Designing a minibinder against Cmr5

The target was the CRISPR type III-B/RAMP module-associated protein Cmr5, from Bacillales.

Target sequence: MKLIQHHYAEKAYQHVMNAKTNEENFSNQYGQLCHRFASMILTNGLRLTITFFEAKSKKGNAYQQFVQDIKETLDIQGDWSASNRNYLIKSRQALSASVWLKRYAESILKVEQGAENVEDIQ

Starting binder: MSSEKKLSEKEYQRLYIKLHVALNEAVEEGNEEEIEKIKKAAAKNKRLKKAAKEILKQAEKEAAQ

Here is the predicted structure of the unmutated complex.
Amino acid sequence: MKLIQHHYAEKAYQHVMNAKTNEENFSNQYGQLCHRFASMILTNGLRLTITFFEAKSKKGNAYQQFVQDIKETLDIQGDWSASNRNYLIKSRQALSASVWLKRYAESILKVEQGAENVEDIQ
Amino acid sequence: MSSEKKLSEKEYQRLYIKLHVALNEAVEEGNEEEIEKIKKAAAKNKRLKKAAKEILKQAEKEAAQ
């Protein structure tokens, strides 16, 4: 039994459904962030991934909403990355949450991986 | 329970999340008997039946990777 899986599935559902209420361009961009999140963490680490999204955030854009949603899901506040143990825990939680984000981007937003609307850090 | 009973959006959300989790777990475990049981349960509602088909297709694609 995975109560934590239901938690991430529930959070991802809520956030993706909220993104769906926006215009198609926004929801397409949000869906691509959902698809890219896990690979960016594995390639660049959670800290740099969030910093990249923050640098791309603007009022009302998908980056801003995605960062806000991820921080809510992971319960990230203040100096969340200052502790090496807390950082590792949050990174594992982020990867778990990313599974549900990808699934819902596909099933709810109907956004396939590979749309060209989102910049990667690479 | 009526096969045509309309679900509220909150009821649908709760059942959709349960359905998505259960199907992915069953596919990951290769439990075909459980998959069929879940499909039959979802088939009692047209909206959930459609969701189950889409989720299963996605889960099988993920398992093939």
């Amino acid at each position: 039994m995975k109560l934590i899986q239901h938690h991430y599935a529930e959070k991802a559902y809520q956030h993706v459904m909220n993104a769906k209420t926006n215009e198609e361009n926004f929801s397409n961009q949000y869906g691509q962030l959902c698809h890219r999140f896990a690979s960016m963490i594995l390639t660049n680490g959670l800290r740099l991934t969030i910093t990249f999204f923050e640098a791309k955030s603007k009022k009302g854009n998908a980056y801003q909403q995605f960062v806000q949603d991820i921080k809510e899901t992971l319960d990230i506040q203040g100096d969340w990355s200052a502790s090496n143990r807390n950082y590792l825990i949050k990174s594992r939680q982020a990867l778990s949450a990313s599974v549900w984000l990808k699934r819902y981007a596909e099933s709810i937003l109907k956004v396939e991986q590979g749309a060209e609307n989102v910049e990667d850090i690479q | 329970m009526s096969s045509e009973k309309k679900l509220s959006e909150k009821e649908y959300q709760r059942l959709y999340i349960k359905l998505h989790v259960a199907l992915n777990e069953a596919v990951e475990e290769g439990n075909e008997e459980e998959i069929e049981k879940i499909k039959k349960a979802a088939a009692k509602n047209k909206r959930l039946k459609k969701a189950a088909k889409e989720i299963l297709k996605q889960a099988e694609k993920e398992a093939a990777q």

Every structure and binding outcome here came from computation, and none from experiment.

1. The starting binder, our first incumbent, was changed by E54L, replacing a helix 3 glutamate that formed a salt bridge with target K110. What followed for predicted binding was impairment, and the mutation was dropped. The variant could not be placed reliably, so the missing charge pair was only a plausible cause.

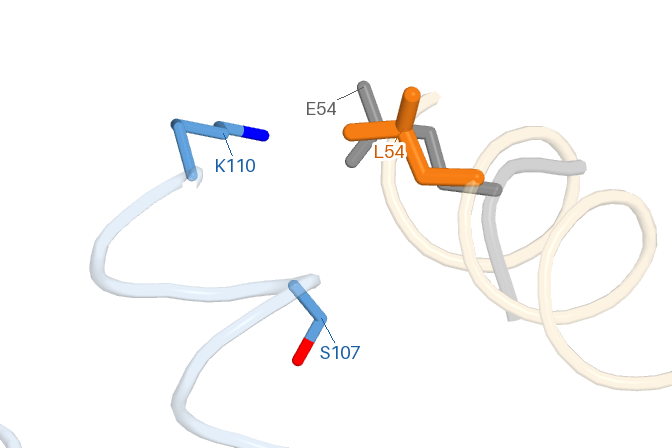
Binder mutation E54L near target S107 and K110, with the old side chain gray, the new one orange and target residues blue. These views use one predicted model apiece and draw its polar contacts as dashes; a bond that most other predictions lack is treated as absent in the text.

2. Next came H20E and Q58I. Binder H20, on helix 1, lay against target W100, R103 and Y104, while Q58, on helix 3, hydrogen-bonded to target E106 and the R103 backbone. With this pair, predicted binding weakened, and the incumbent stayed. No dependable pose emerged to show which mutation mattered.

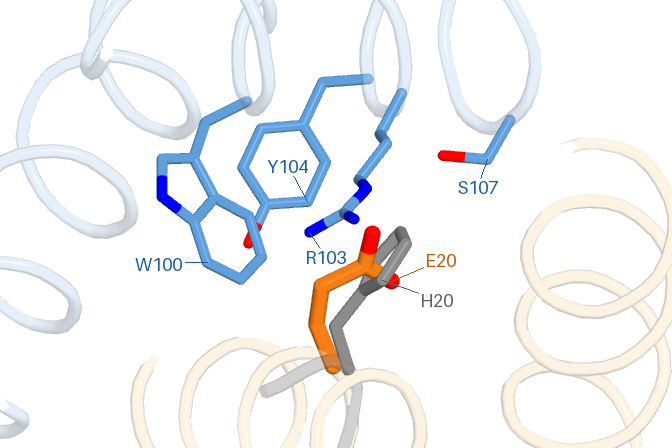
H20E beside target W100, R103, Y104 and S107.

3. H20N and V21P altered neighbouring binder residues that both touched target W100. Basically, they pushed modelled binding downward and were discarded. The pose was uncertain; proline may have disrupted helix 1, though it was not tested alone.

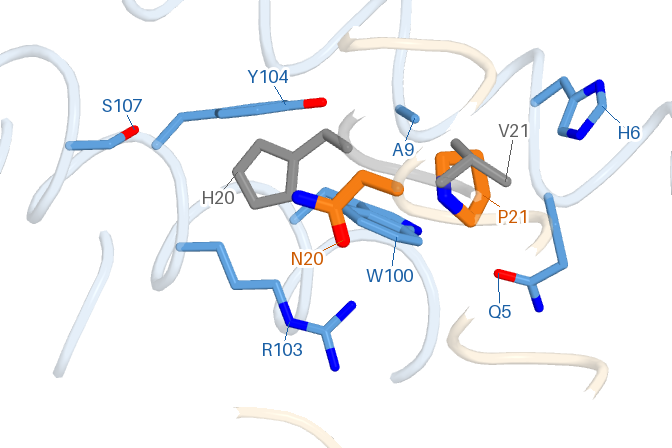
H20N and V21P near target A9, W100, R103 and Y104.

4. The binder was changed by H20W alone, enlarging the ring that met target W100, R103 and Y104. Predicted binding suffered, and histidine stayed. No trustworthy contacts were available, but tryptophan may have been too bulky among those large side chains.

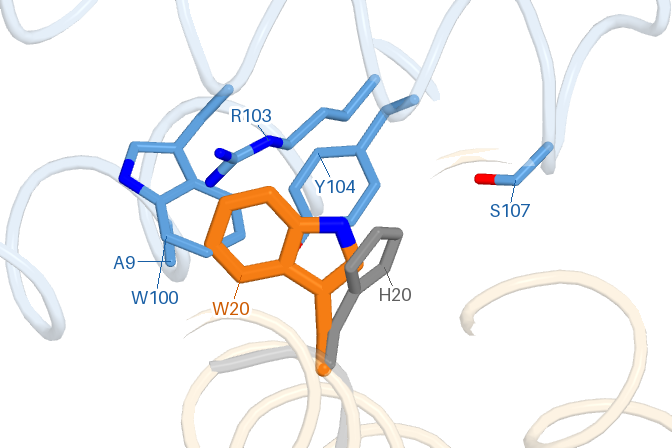
H20W laid onto the earlier design's pose, near target W100, R103 and Y104.

5. This step combined Y16F and E62L. Binder Y16, on helix 1, touched target Y13 and Y104 and hydrogen-bonded to S107; binder E62, on helix 3, paired with target R103. With both mutations, computed binding weakened, and neither was kept. The pose was unresolved, but losing either the hydroxyl or the charge could have hurt.

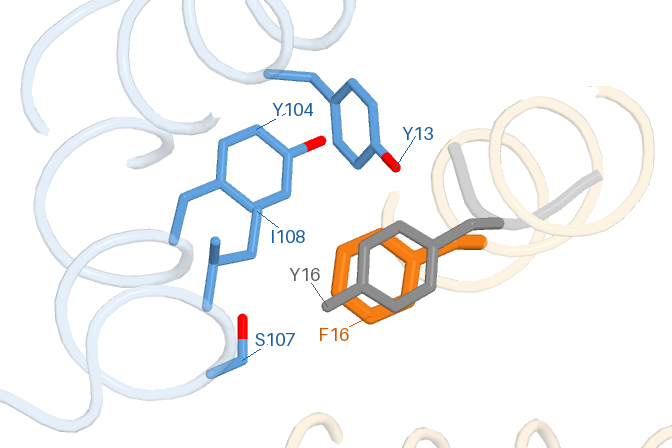
Y16F among target Y13, Y104, S107 and I108.

6. H20D and V21T replaced the two binder residues resting on target W100. Basically, they pushed predicted binding downward, leaving the incumbent in place. Aspartate and threonine perhaps suited that aromatic surface poorly, although no reliable complex supported the idea.

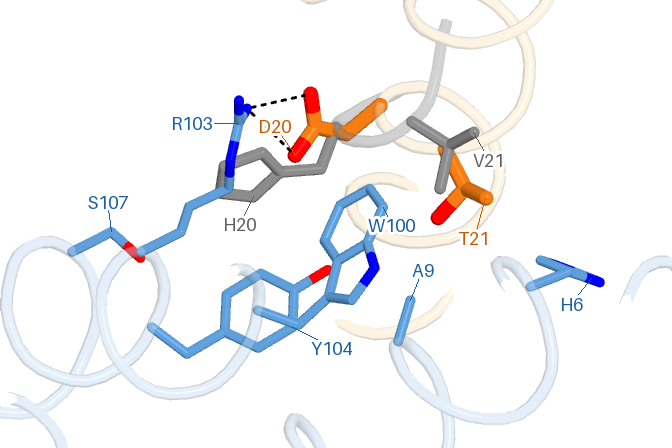
H20D and V21T near target A9, W100, R103 and Y104.

7. The binder was changed by Y12M and Q58W. Its Y12, on helix 1, only grazed target Y13, whereas Q58 hydrogen-bonded to target R103 and E106. What followed was a predicted impairment, and both were dropped. The variant found no convincing placement, so contacts could not explain the loss.

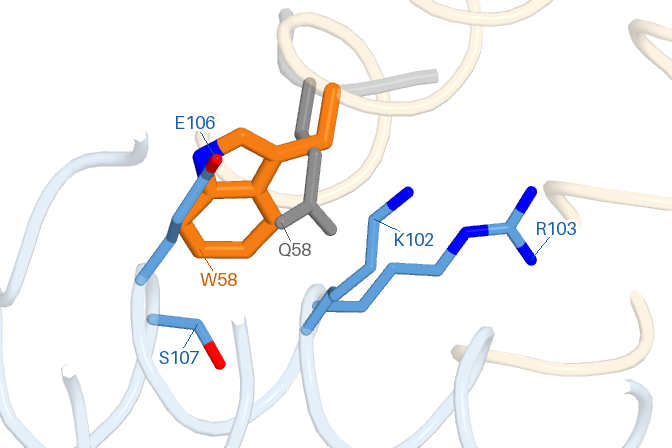
Q58W beside target K102, R103, E106 and S107.

8. N24Y replaced a helix 1 asparagine that touched and hydrogen-bonded to target R103. With this mutation, predicted binding improved greatly, giving a new incumbent. Y24 lay against R103 without that hydrogen bond, suggesting that a broad aromatic face suited arginine better than a small amide did. Elsewhere, binder Y16 traded target Y104 and S107 for I108, and binder H20 left W100 and gained a hydrogen bond to S107.

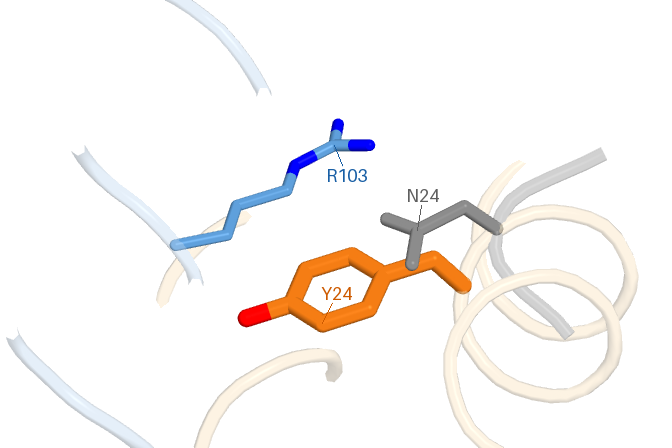
N24Y next to target R103.

9. Y24F removed the hydroxyl from the ring resting on target R103. Basically, this pushed modelled binding sharply downward, so tyrosine stayed. F24 still touched R103, but binder Q58 lost its hold on target S107, while binder Y16 regained S107 and H20 gained packing with R103. The hydroxyl apparently mattered, although the contacts revealed no partner for it.

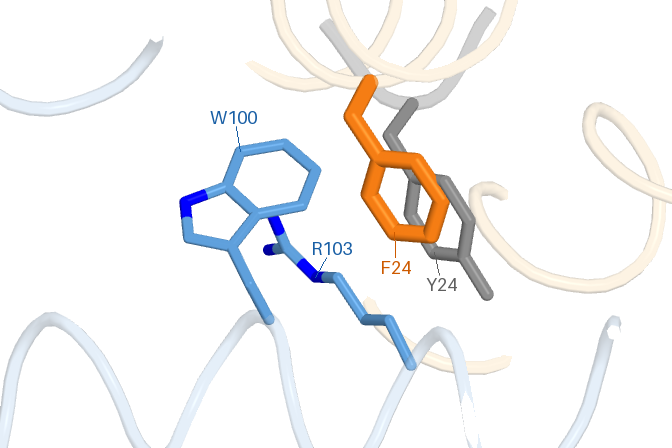
Y24F beside target W100 and R103.

10. The binder was changed by H20S and E25S, both on helix 1. H20 by then touched target Y104 and hydrogen-bonded to S107; E25 merely brushed target Q5 and H6. What followed for predicted binding was a large enhancement, and both joined the incumbent. S20 hydrogen-bonded to Y104, while S25 hardly reached target K2. Binder Y16 recovered Y104 and S107 at the expense of I108, I17 reached target H6, and Q58 left S107. A small polar residue at 20 plausibly let the helix settle, though neither mutation was isolated.

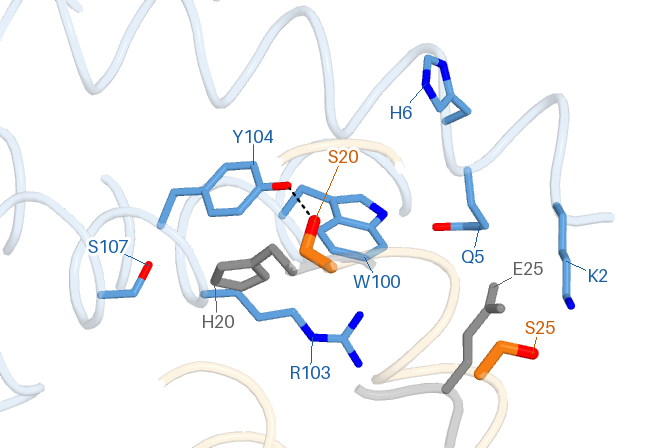
H20S and E25S with target K2, Q5, H6, Y104 and S107.

11. L15A and Q58L came together. Binder L15, on helix 1, had no lasting target contact; Q58 touched target E106 and hydrogen-bonded to the R103 backbone. With the pair, computed binding improved, and both were carried forward. L58 nestled against E106 and S107, and A15 stayed clear of the target. Binder Y16 regained I108, while K61 lost its salt bridge to E106. Nonpolar packing may have outweighed the lost polar bonds, but A15 could also have contributed.

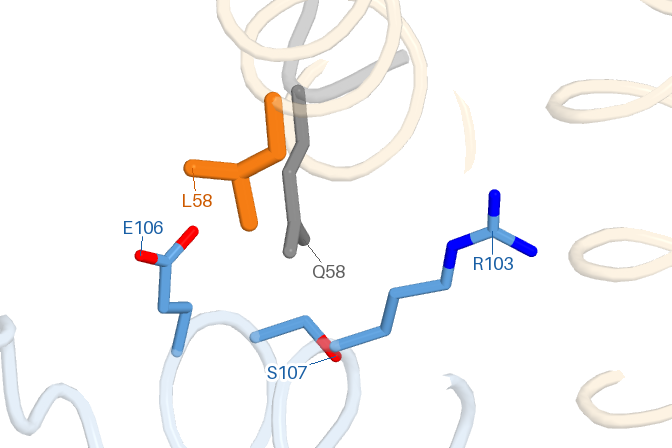
Q58L beside target R103, E106 and S107.

12. K57R replaced a helix 3 lysine with no persistent target partner. Basically, it moved predicted binding nowhere and was not kept. Arginine found no partner either, which probably explained the indifference.

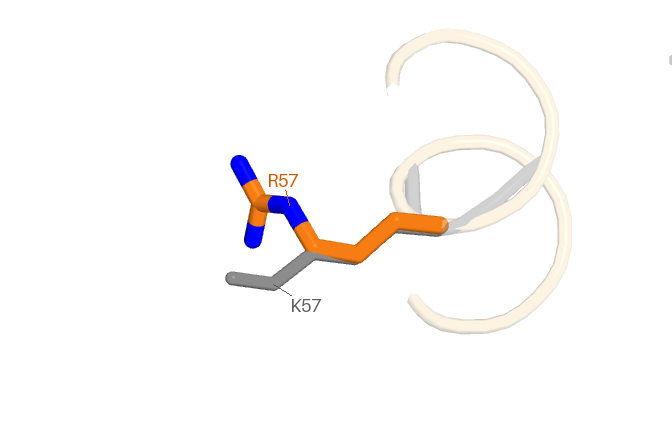
K57R, with no target residue near enough to draw.

13. The binder was changed by I17V and V21E on helix 1, where I17 touched target H6, A9, E10 and Y13, and V21 touched W100. No net effect on binding was predicted, and the incumbent stood. V17 lost H6, while E21 hydrogen-bonded to H6 and touched A9 and W100. Those gains may have been offset by lost packing or the cost of partly burying a charge.

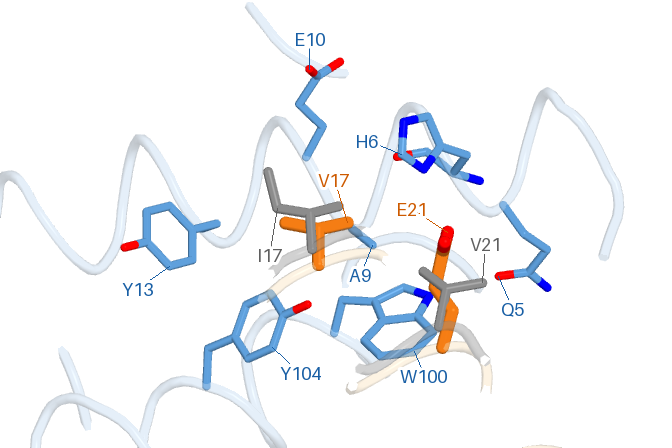
I17V and V21E near target H6, A9, E10, Y13 and W100.

14. Y24N and L58K replaced the tyrosine now spanning target W100 and R103 and the leucine against E106 and S107. With these mutations, predicted binding weakened greatly, and both were rejected. N24 hydrogen-bonded to R103, K58 formed salt bridges with target E106 and E112, and binder Y16 lost I108. The new polar bonds seemingly could not replace the packing. Step 8 implicated the missing ring, leaving lysine's share unknown.

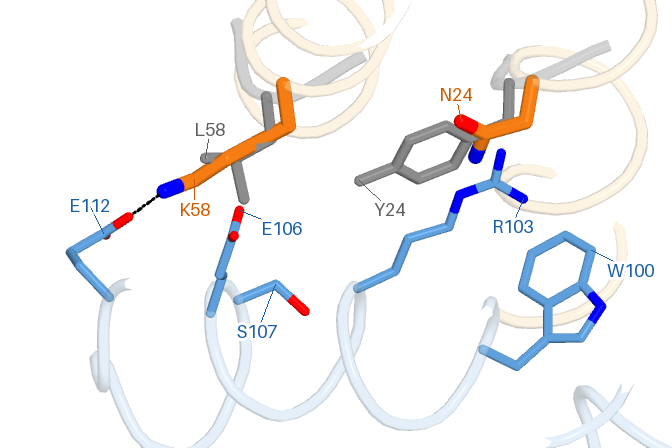
Y24N and L58K with target W100, R103, E106, S107 and E112.

15. Q13N and I17M altered two helix 1 residues against target Y13, with I17 also covering H6, A9 and E10. Basically, they pushed computed binding downward and were dropped. Binder N13 added hydrogen bonds to Y13, but M17 lost H6. Since valine had also lost H6 in a pair with no net cost, methionine's flexibility or the shorter amide may have mattered more.

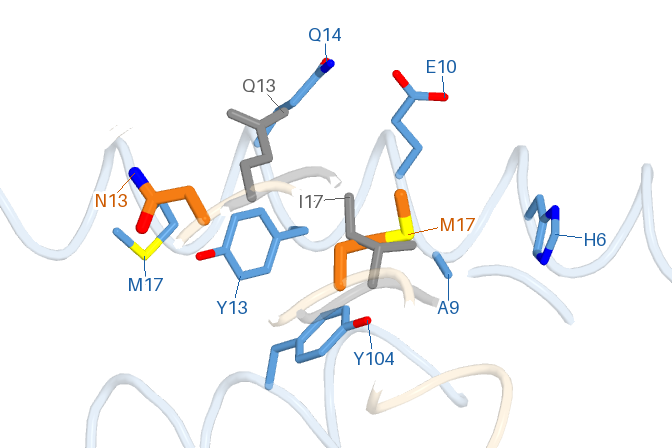
Q13N and I17M near target H6, A9, E10 and Y13.

16. The binder was changed by E33K, at a helix 2 site without stable target contact, and E54V, whose glutamate now scarcely reached target K110. What followed for predicted binding was no net change, and neither was kept. K33 remained unengaged, V54 touched target S107, and binder K61 paired with E106 again. Unlike in step 1, E54 had no salt bridge to lose, perhaps explaining the tolerance.

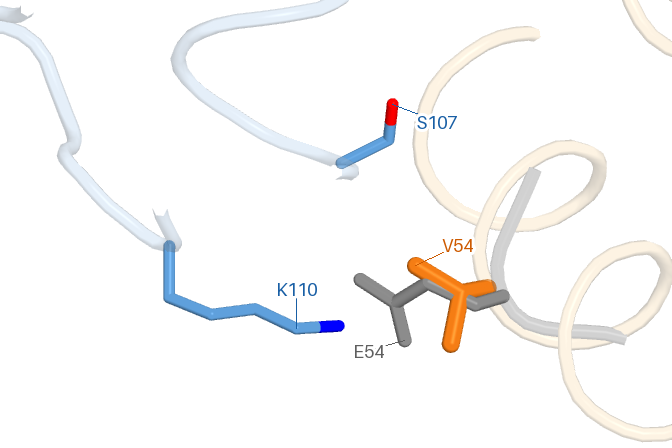
E54V beside target S107 and K110.

17. L58V shortened the binder side chain against target E106 and S107. With it, modelled binding held steady, and the incumbent kept leucine. Valine touched the same residues, and binder K61 regained its salt bridge to E106, so a smaller aliphatic group appeared sufficient.

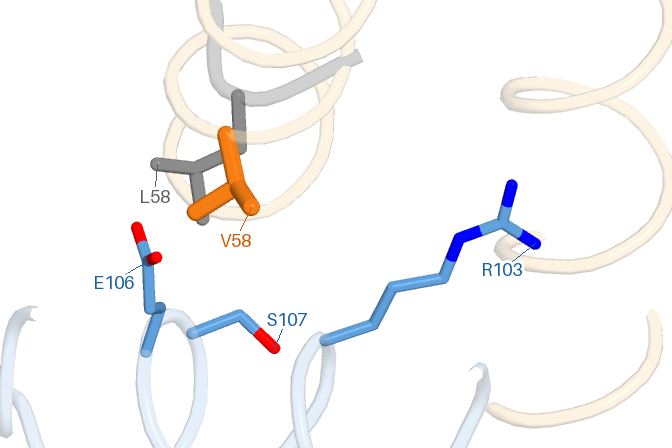
L58V near target R103, E106 and S107.

18. This step paired Y16Q and I17L. Binder Y16 touched target Y13, Y104 and I108 and hydrogen-bonded to S107; I17 covered H6, A9, E10 and Y13. Basically, the pair pushed predicted binding downward and was discarded. Q16 kept only Y13, adding a hydrogen bond, and L17 lost H6, although binder Q13 reached target M17 and K61 paired with E106. Losing the ring's wide coverage was a likely cause, but leucine may have shared the blame.

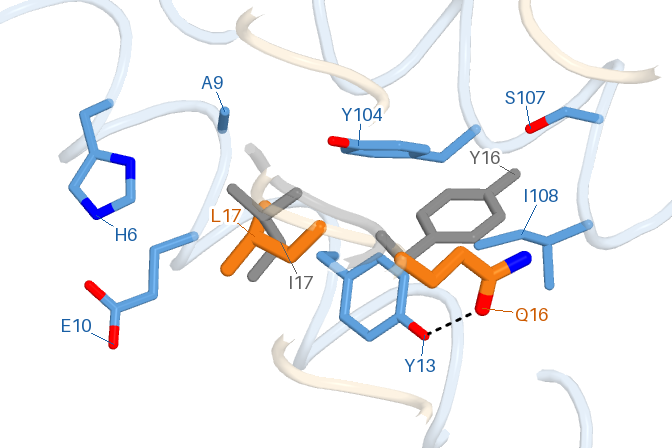
Y16Q and I17L among target H6, Y13, Y104, S107 and I108.

The best design carried L15A, H20S, N24Y, E25S and Q58L. It had a confidently modelled interface and was predicted to bind far better than the start.

Final binder: MSSEKKLSEKEYQRAYIKLSVALYSAVEEGNEEEIEKIKKAAAKNKRLKKAAKEILKLAEKEAAQ

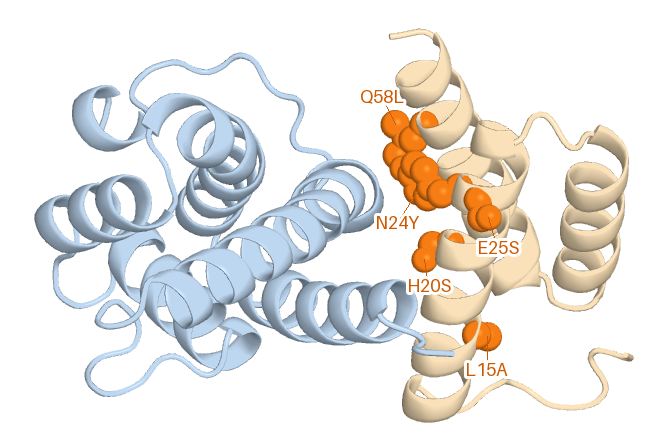
The whole final complex, with the target pale blue, the binder pale orange and side chains that differ from the start as orange spheres.

On binder helix 1, the predictions favored tyrosine at 24 against target W100 and R103; both asparagine and phenylalanine fared much worse. Evidence from paired mutations also favored tyrosine at 16, spanning target Y13, Y104, S107 and I108, and a small serine at 20, hydrogen-bonded to Y104. Branched nonpolar residues completed that face, with I17 on the target's H6 to Y13 stretch and V21 on W100, alongside binder Q13 on target Y13. On helix 3, the favored arrangement put leucine or valine at 58 against target E106 and S107 and retained glutamate at 62 opposite R103.

The predictions argued against tryptophan at 20 and, more tentatively, against acids or asparagine there, proline within helix 1, tryptophan at 58 and replacing Y16. They gave no reward for extra hydrogen bonds or salt bridges when a tyrosine's packing was surrendered in exchange.